A phenylalanine in a loop on proteasome assembly chaperone 3

A phenylalanine sits in a loop of the target, proteasome assembly chaperone 3 from Bilateria, a protein that helps the proteasome assemble. Beside it in the loop is a lysine, and strands carrying both nonpolar and charged side chains form the rest of the site. The binder is a 70-residue minibinder that meets this surface with two helices and a short loop after the first. Every structure here is a computed model, and every change in binding is a model's estimate from those predicted interfaces, not a measurement.

Target sequence: MMEVQSTYPITKKGAVLLDGKHVDVALTTFEDRFLLVITQYQKFGTLVHVTRDNLPLDKREEIYSTRVLLGNDEPVTHVFARNIAKHVLKTHSKPLLLSIALEDYTPQVMKGIEKVIQDYLI

Starting design: MRRKLSPEEKKRRKERLKRLHKRLNEWLPYYLNSDGPPPPGMSREEYKEYRAKYGPVLYEVFELVERIYQ

Computed backbone of the complex, before any changes:
């Protein structure tokens, strides 16, 4: 007898040095959602819940709803979360739970992290 | 039939989320190093059991998130 086992959760990890600071990035795919952890100090940080909303059939635009559950609720947090979601949720409507523990949200840091996600985690 | 959460219910679940968040921080180093060797003084079997104790915490966080944003 052969049983089919779920292969979830599946974790993919990357790391990058940005402005002399080590950043770890880990994406875990569950059957029904994603967890993405971005951390400079091996800590869970600001928690953001992200969902992808579908538009009517003849539109190609994706809308990402972001809500800060705990931590820093600033406009830049939402911008970063949406930019990440564009990569992670491109082919899936699963919710994303995002944990961000970063000292600074400079454009260079955010773009560097997005690149790691694109190149190594998706 | 599911009804929307009251403000008191949302506050209580947010407080639980904060406690789970703190517990997740104990788990995080092992999560980030899941493919690496166990910490010194811990067998591979002990490490597997330790990680299993904190794995379900993530599902509790997901459940709370779902209930907040149903």
């Amino acid at each position: 007898m052969m049983e089919v086992q779920s292969t979830y959760p599946i974790t993919k990890k990357g790391a990058v040095l940005l402005d002399g600071k080590h950043v770890d990035v880990a994406l875990t795919t569950f059957e029904d959602r994603f967890l993405l952890v971005i951390t400079q100090y091996q800590k869970f940080g600001t928690l953001v819940h992200v969902t992808r909303d579908n538009l009517p059939l003849d539109k190609r635009e994706e809308i990402y709803s972001t809500r800060v559950l705990l931590g820093n609720d600033e406009p830049v947090t939402h911008v970063f979360a949406r930019n990440i979601a564009k990569h992670v949720l491109k082919t899936h409507s699963k919710p994303l739970l995002l944990s961000i523990a970063l000292e600074d949200y400079t454009p260079q840091v955010m773009k560097g992290i997005e690149k790691v996600i694109q190149d190594y985690l998706i | 039939m599911r009804r929307k959460l009251s403000p008191e219910e949302k506050k209580r679940r947010k407080e639980r989320l904060k406690r789970l968040h703190k517990r997740l921080n104990e788990w995080l180093p092992y999560y980030l190093n899941s493919d690496g060797p166990p910490p010194p003084g811990m067998s591979r079997e002990e490490y597997k059991e330790y990680r299993a104790k904190y794995g379900p915490v993530l599902y509790e966080v997901f459940e709370l998130v779902e209930r907040i944003y149903q």

The loop phenylalanine is the target's Phe44. In the starting model, His21, Leu24, Asn25, Trp27 and Leu28 of the binder's first helix surrounded it. Further along, Tyr31 lay over the target's Thr11, Ala26, Thr28 and Val37, and Asp35 formed a salt bridge with the target's Lys13. On the second helix, Leu58, Tyr59 and Phe62 covered the target's Phe30, while Val65 and Tyr69 reached its Leu69. This design was the first parent.

One design carried threonine in place of His21, phenylalanine in place of Leu24 and tyrosine in place of Phe62. The combination was predicted to be neutral, and the parent stayed. His21 had touched the target's Phe44, Leu47 and Leu70 and hydrogen-bonded to the backbone of Gly45; Thr21 kept only Phe44. Phe24 still met Phe44. Tyr62 left Phe30 but gained side-chain hydrogen bonds to the backbone of the target's Phe34, Pro95 and Leu97. Those gains may have offset the losses.

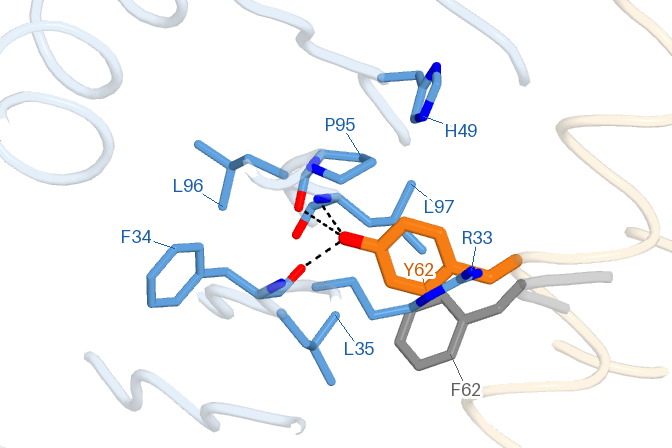
Tyrosine (orange) in place of the binder's Phe62 (gray), with target residues including Arg33, Phe34 and Leu97 in blue. Only one of the repeated predictions is pictured each time, with dashes for its possible hydrogen bonds; only those that persist from model to model count as bonds in the text.

The next design had asparagine in place of Lys18, tyrosine in place of Leu32 and arginine in place of Asp35. It was predicted to bind worse, and the parent was kept. In the parent, Lys18 lay on the target's Leu70, Leu32 touched Asp24 and Gln42 and gave a backbone hydrogen bond to Lys13, and Asp35 paired with Lys13. The variant's pose was too uncertain to compare contacts. Arg35 would put like charges together near Lys13, a possible but unisolated cause.

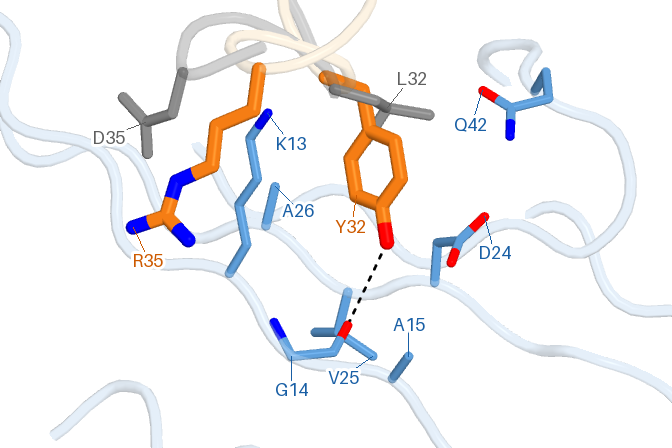
Tyrosine in place of the binder's Leu32 and arginine in place of Asp35, near the target's Lys13, Asp24 and Gln42.

Leucine then stood in place of both Asn25 and Val65. The modelled interaction became far weaker, so the parent did not change. Asn25 had touched the target's Lys43 and Phe44 and hydrogen-bonded through its side chain to the backbone of Phe44; Val65 had sat against His49 and Leu69. Leucine cannot make that side-chain hydrogen bond, which may have mattered, but the model gave no reliable new interface and the two substitutions were not separated.

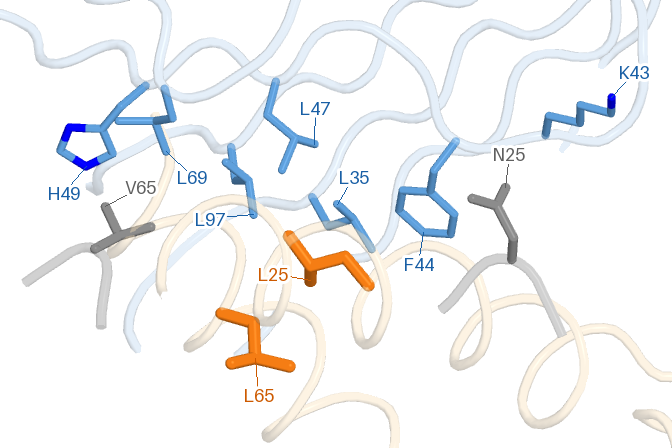
Leucine in place of the binder's Val65 and Asn25, laid onto the earlier design's pose, with the target's Lys43, Phe44, His49 and Leu69.

Another design had methionine in place of Leu17 and lysine in place of Leu28. Together they were predicted to be highly damaging, and the parent remained. Leu17 had rested on the target's Leu47, Leu69 and Leu70, and Leu28 on Gln42, Lys43 and Phe44. Lys28 would bring a positive charge close to the target's Lys43, a plausible source of trouble, though the variant's pose was unreliable and the pair was tested as one.

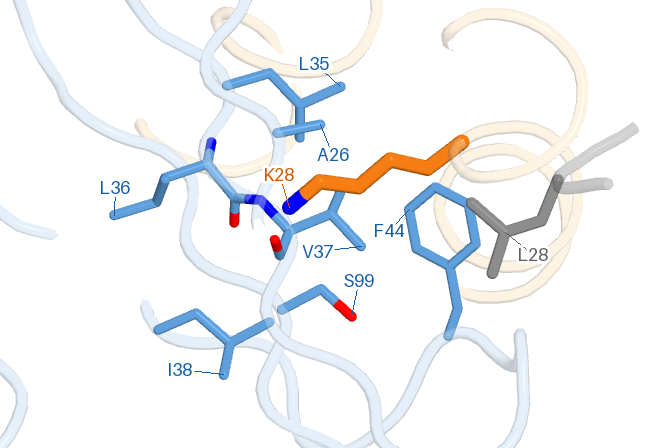
Lysine in place of the binder's Leu28, laid onto the earlier design's pose, with target residues including Val37 and Phe44.

Glutamine in place of Asn25 was combined with phenylalanine in place of Leu28. This design was predicted to bind far worse, leaving the parent as it was. The parent's Asn25 and Leu28 both met the target's Lys43 and Phe44. Both replacements are larger while keeping the general character of the originals, so a problem of size is possible; without a dependable pose, the contacts cannot settle it.

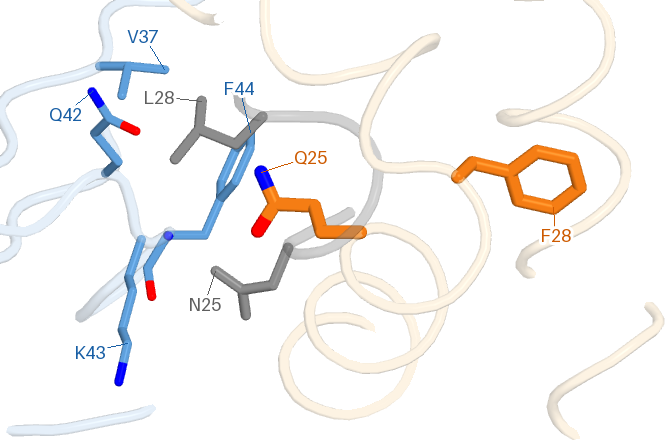
Phenylalanine in place of the binder's Leu28 and glutamine in place of Asn25, laid onto the earlier design's pose, with the target's Val37, Gln42, Lys43 and Phe44.

Methionine in place of Leu17 returned, now with glutamine in place of Asp35 and phenylalanine in place of Tyr59. The set was predicted to be tolerated, with no real change, and the parent stayed. Met17 kept the target's Leu70 but lost Leu47 and Leu69. Gln35 made only slight contact with Lys13, where Asp35 had formed a salt bridge, and Phe59 no longer held Phe30 steadily. Asn25 also lost Lys43. These losses do not explain why the prediction held level.

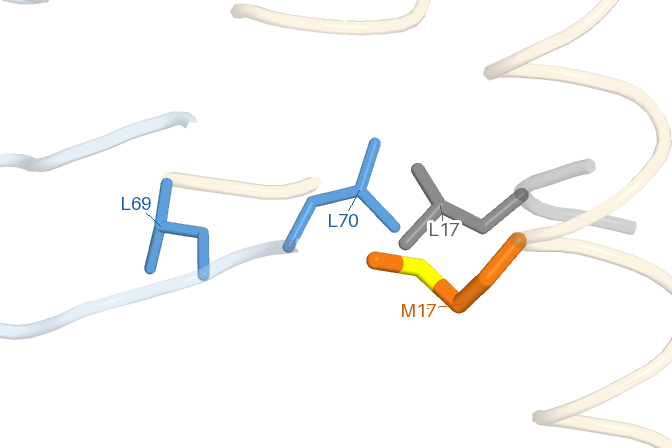
Methionine in place of the binder's Leu17, with the old binder laid onto the new pose and the target's Leu69 and Leu70 drawn.

The next design had one substitution, leucine in place of Gly55 on the second helix. It was predicted to bind better and became the new parent. Gly55 had made no steady contact with the target, whereas Leu55 lay on Pro9. Elsewhere, Trp27 lost Phe44, Tyr31 lost Thr11, and Ser34 lost its hydrogen bond to Lys13. The added nonpolar contact with Pro9 probably outweighed these losses.

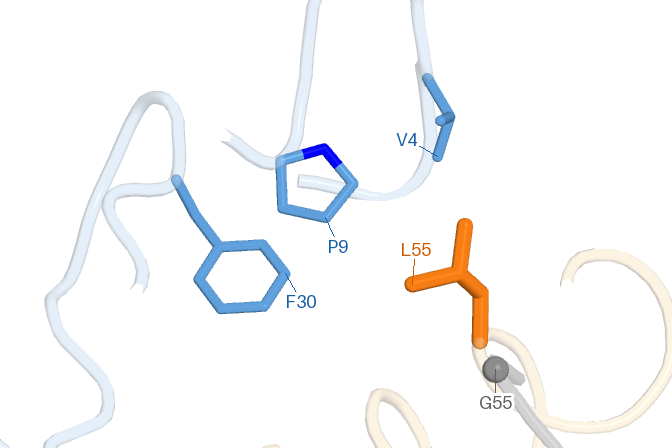
Leucine in place of the binder's Gly55, with the target's Val4, Pro9 and Phe30.

From that parent came arginine in place of His21 and valine in place of Tyr69. The pair was predicted to be strongly advantageous and was carried forward. Arg21 still touched the target's Phe44, Leu47 and Leu70 and kept the side-chain hydrogen bond to the backbone of Gly45. Val69 touched His49 instead of Arg67 and Leu69, and the backbone of the neighbouring Ile68 now hydrogen-bonded to Arg67. Contacts this similar do not account for so large a gain, nor show which substitution supplied it.

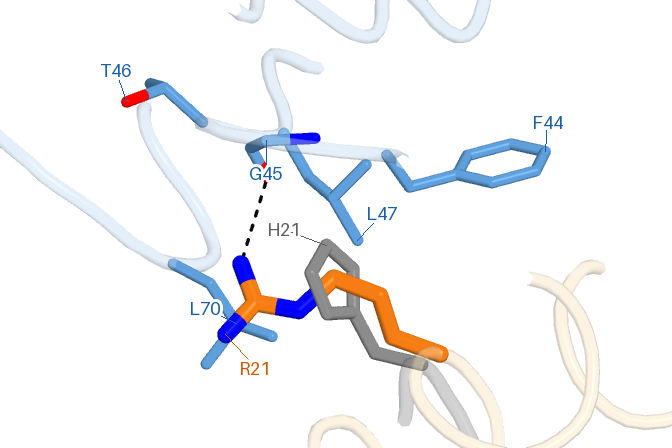
Arginine in place of the binder's His21, with the target's Phe44, Gly45, Thr46, Leu47 and Leu70.

Glycine in place of Tyr50 was tried alone. It was predicted to be neutral, so the parent was retained. Neither residue made steady contact with the target, which fits the absence of an effect.

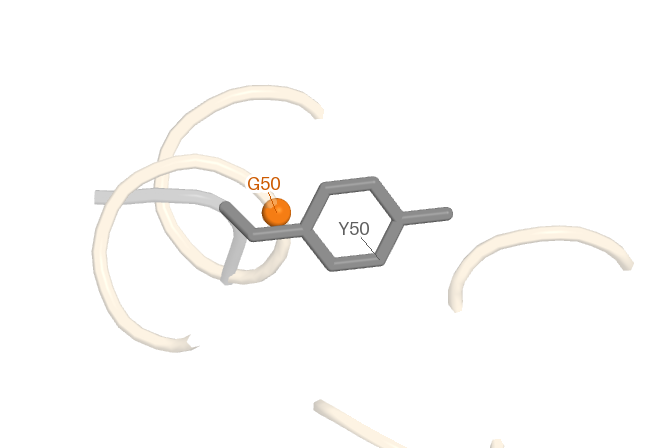
Glycine in place of the binder's Tyr50, where no target residue is close enough to be drawn.

Isoleucine in place of Leu24 was paired with tyrosine in place of Phe62. The modelled interaction became far weaker, and the parent stood. Ile24 still touched the target's Phe44. Tyr62 kept Phe30, Arg33 and Leu97, and added hydrogen bonds to the backbone of Phe34, Leu35 and Leu97. Arg21, however, lost Leu47 and Leu70. That loss of nonpolar contact may be part of the cost, but neither substitution can be blamed alone.

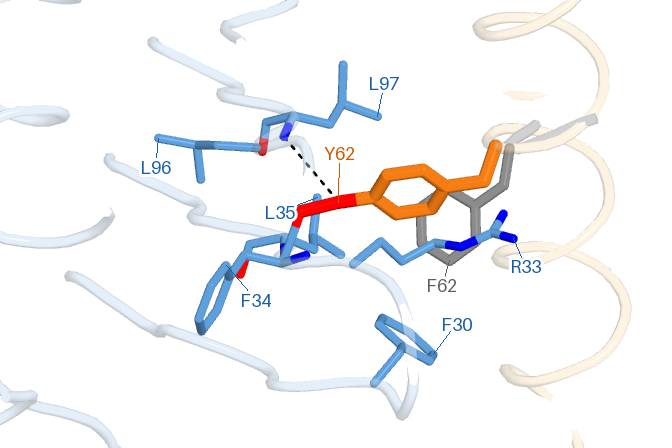
Tyrosine in place of the binder's Phe62, with target residues including Phe30, Arg33, Phe34 and Leu97.

Glutamate in place of Leu24 came with phenylalanine in place of Tyr31. This design was predicted to be highly deleterious, and the parent was unchanged. Glu24 still lay against the target's Phe44, but as a charged group on an aromatic ring, a likely poor exchange for leucine. Phe31 kept only slight contact with Thr28, having lost Thr11, Ala26, Val37 and the hydrogen bond to Thr28. Arg21 also lost Leu47, and Leu32 lost Gln42.

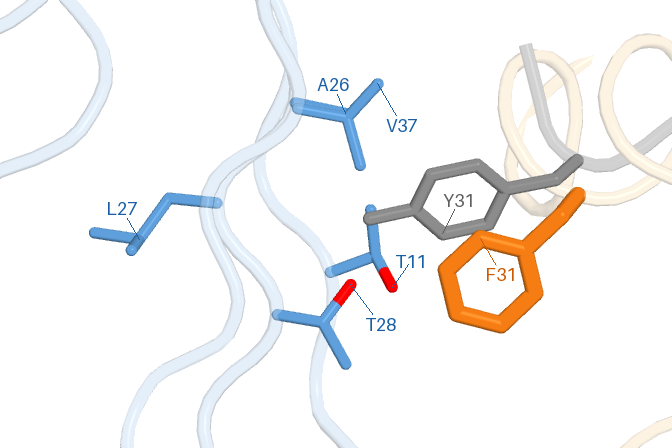
Phenylalanine in place of the binder's Tyr31, with the target's Thr11, Ala26, Leu27, Thr28 and Val37.

Phenylalanine in place of Tyr31 was then made by itself. Predicted binding was about the same, and the parent was kept. Phe31 touched Thr11 but lost Ala26, Thr28 and Val37, along with the hydrogen bond to Thr28; Glu66 gained contact with the target's Arg33. The tyrosine hydroxyl therefore seems dispensable in this model. By comparison, the previous design's weakness points towards Glu24, alone or in combination.

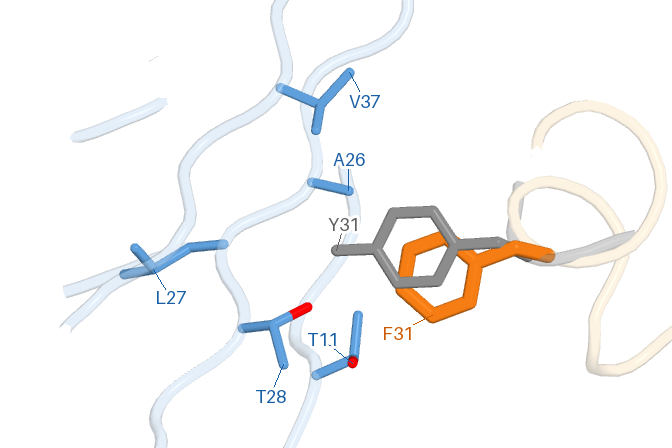
Phenylalanine as the only substitution in place of the binder's Tyr31, with the target's Thr11, Ala26, Leu27, Thr28 and Val37.

Lysine in place of Pro56, aspartate in place of Glu66 and leucine in place of Ile68 came together on the second helix. They were predicted to be beneficial as a set, and this design became the parent. Lys56, like Pro56, made no steady contact. Asp66 kept the salt bridge with the target's Arg33, while Leu68 only grazed Arg67 and Leu69 and lost the backbone hydrogen bond to Arg67. The contacts leave the improvement unexplained.

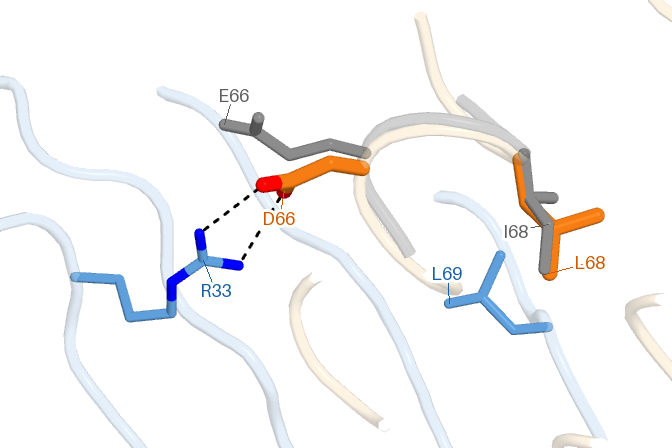
Leucine in place of the binder's Ile68 and aspartate in place of Glu66, with the target's Arg33 and Leu69.

Threonine in place of Asp66 followed as a single substitution. It was predicted to be tolerated without gain or loss, so the parent remained. Thr66 has no charge and made only glancing contact with the target's Arg33, where Asp66 had formed a salt bridge. That bridge apparently contributed little to the prediction.

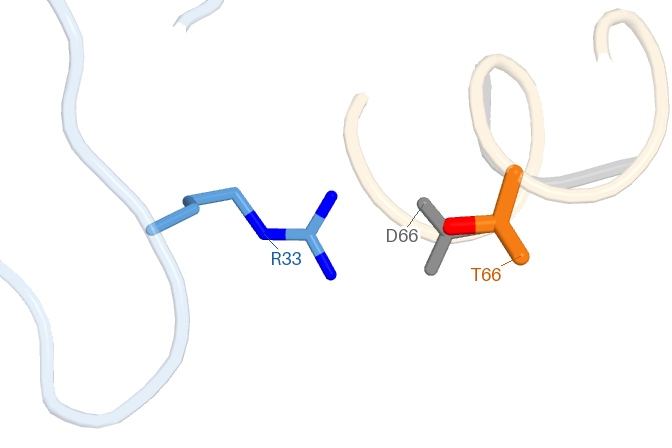
Threonine in place of the binder's Asp66, with the target's Arg33.

The next design had isoleucine in place of Tyr31 and methionine in place of Ser34. It was predicted to bind better and replaced the parent. Tyr31 had covered Thr11, Ala26, Thr28 and Val37; Ile31 turned up against Phe44 instead. Ser34 had only brushed Lys13, while Met34 reached Pro9 and Thr28. Leu32 gained Val37, and the side chain of Asp35 gained a hydrogen bond to the backbone of Thr11. New nonpolar contacts probably helped, but the two substitutions were not tested apart.

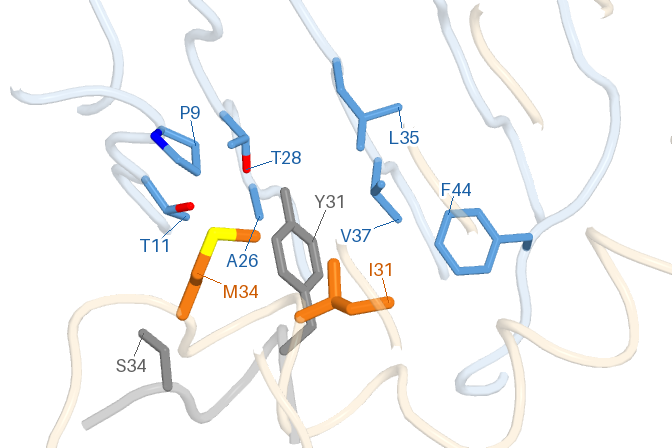
Isoleucine in place of the binder's Tyr31 and methionine in place of Ser34, with target residues including Pro9, Thr28, Val37 and Phe44.

Glutamate in place of Lys14 was joined by valine in place of Leu58. The pair was predicted to be damaging, and the parent was held. Lys14 and Glu14 both made only marginal contact with the target. Val58, smaller than leucine, touched Phe30 rather than Leu35. Leu32 lost Val37 and Met34 lost Thr28, so reduced nonpolar contact may have contributed.

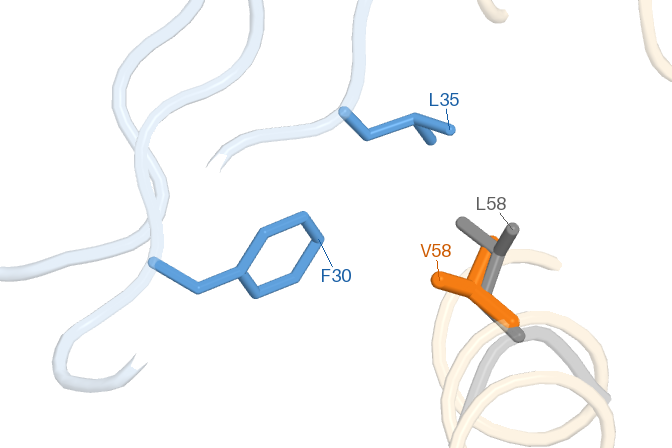
Valine in place of the binder's Leu58, with the target's Phe30 and Leu35.

Phenylalanine in place of Tyr59 was made alone. It was predicted to bind worse, and the parent stayed in place. Both rings lay on the target's Phe30, so the listed contacts do not explain the drop. The only chemical difference is the lost hydroxyl. The same substitution had been tolerated in a set of three on the starting design, so its effect may depend on its surroundings.

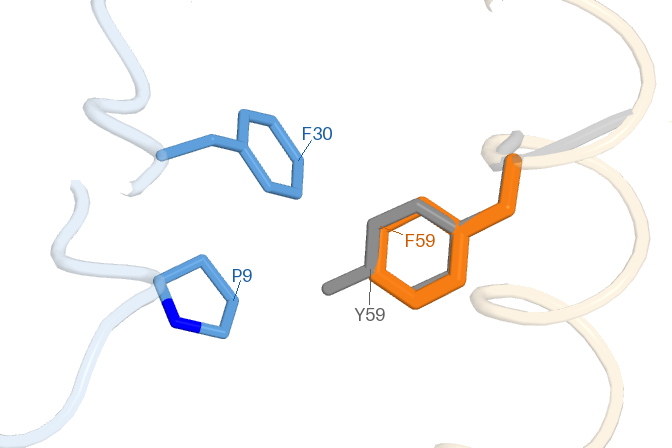
Phenylalanine in place of the binder's Tyr59, with the target's Pro9 and Phe30.

The best design overall was the one with Ile31 and Met34, which also carried Arg21, Leu55, Lys56, Asp66, Leu68 and Val69. It was predicted to bind far better than the starting design.

Final design: MRRKLSPEEKKRRKERLKRLRKRLNEWLPYILNMDGPPPPGMSREEYKEYRAKYLKVLYEVFELVDRLVQ

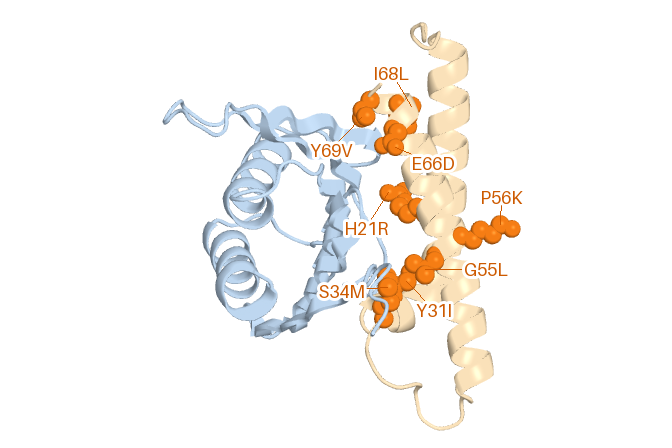
The whole final complex, with the target pale blue, the binder pale orange and the side chains that differ from the start shown as orange spheres.

What this target wants, as far as the predictions show, is a nonpolar first helix around Phe44. Leu24, Leu28 and Ile31 supply this, and Arg21 adds contacts with Leu47 and Leu70 and a hydrogen bond to the loop backbone. The predictions favor keeping Asn25, which also bonds to that backbone: leucine and glutamine there both appeared in much weaker designs, though never alone. They advise against charge at positions 24 and 28, again on evidence from paired substitutions. Near Pro9, leucine at 55 is the best supported choice because it was tested alone; methionine at 34 looks useful but was tested with Ile31. On the second helix, Leu58, Tyr59 and Phe62 cover Phe30, Arg33, Leu35 and Leu97, and tyrosine is favored at 59 in the final setting. Val65 and Val69 offer small nonpolar side chains to His49. Near Lys13, an acidic residue at 35 is sensible, while arginine is a doubtful choice; glutamine was tolerated in a set. The salt bridge from position 66 to Arg33 appears optional.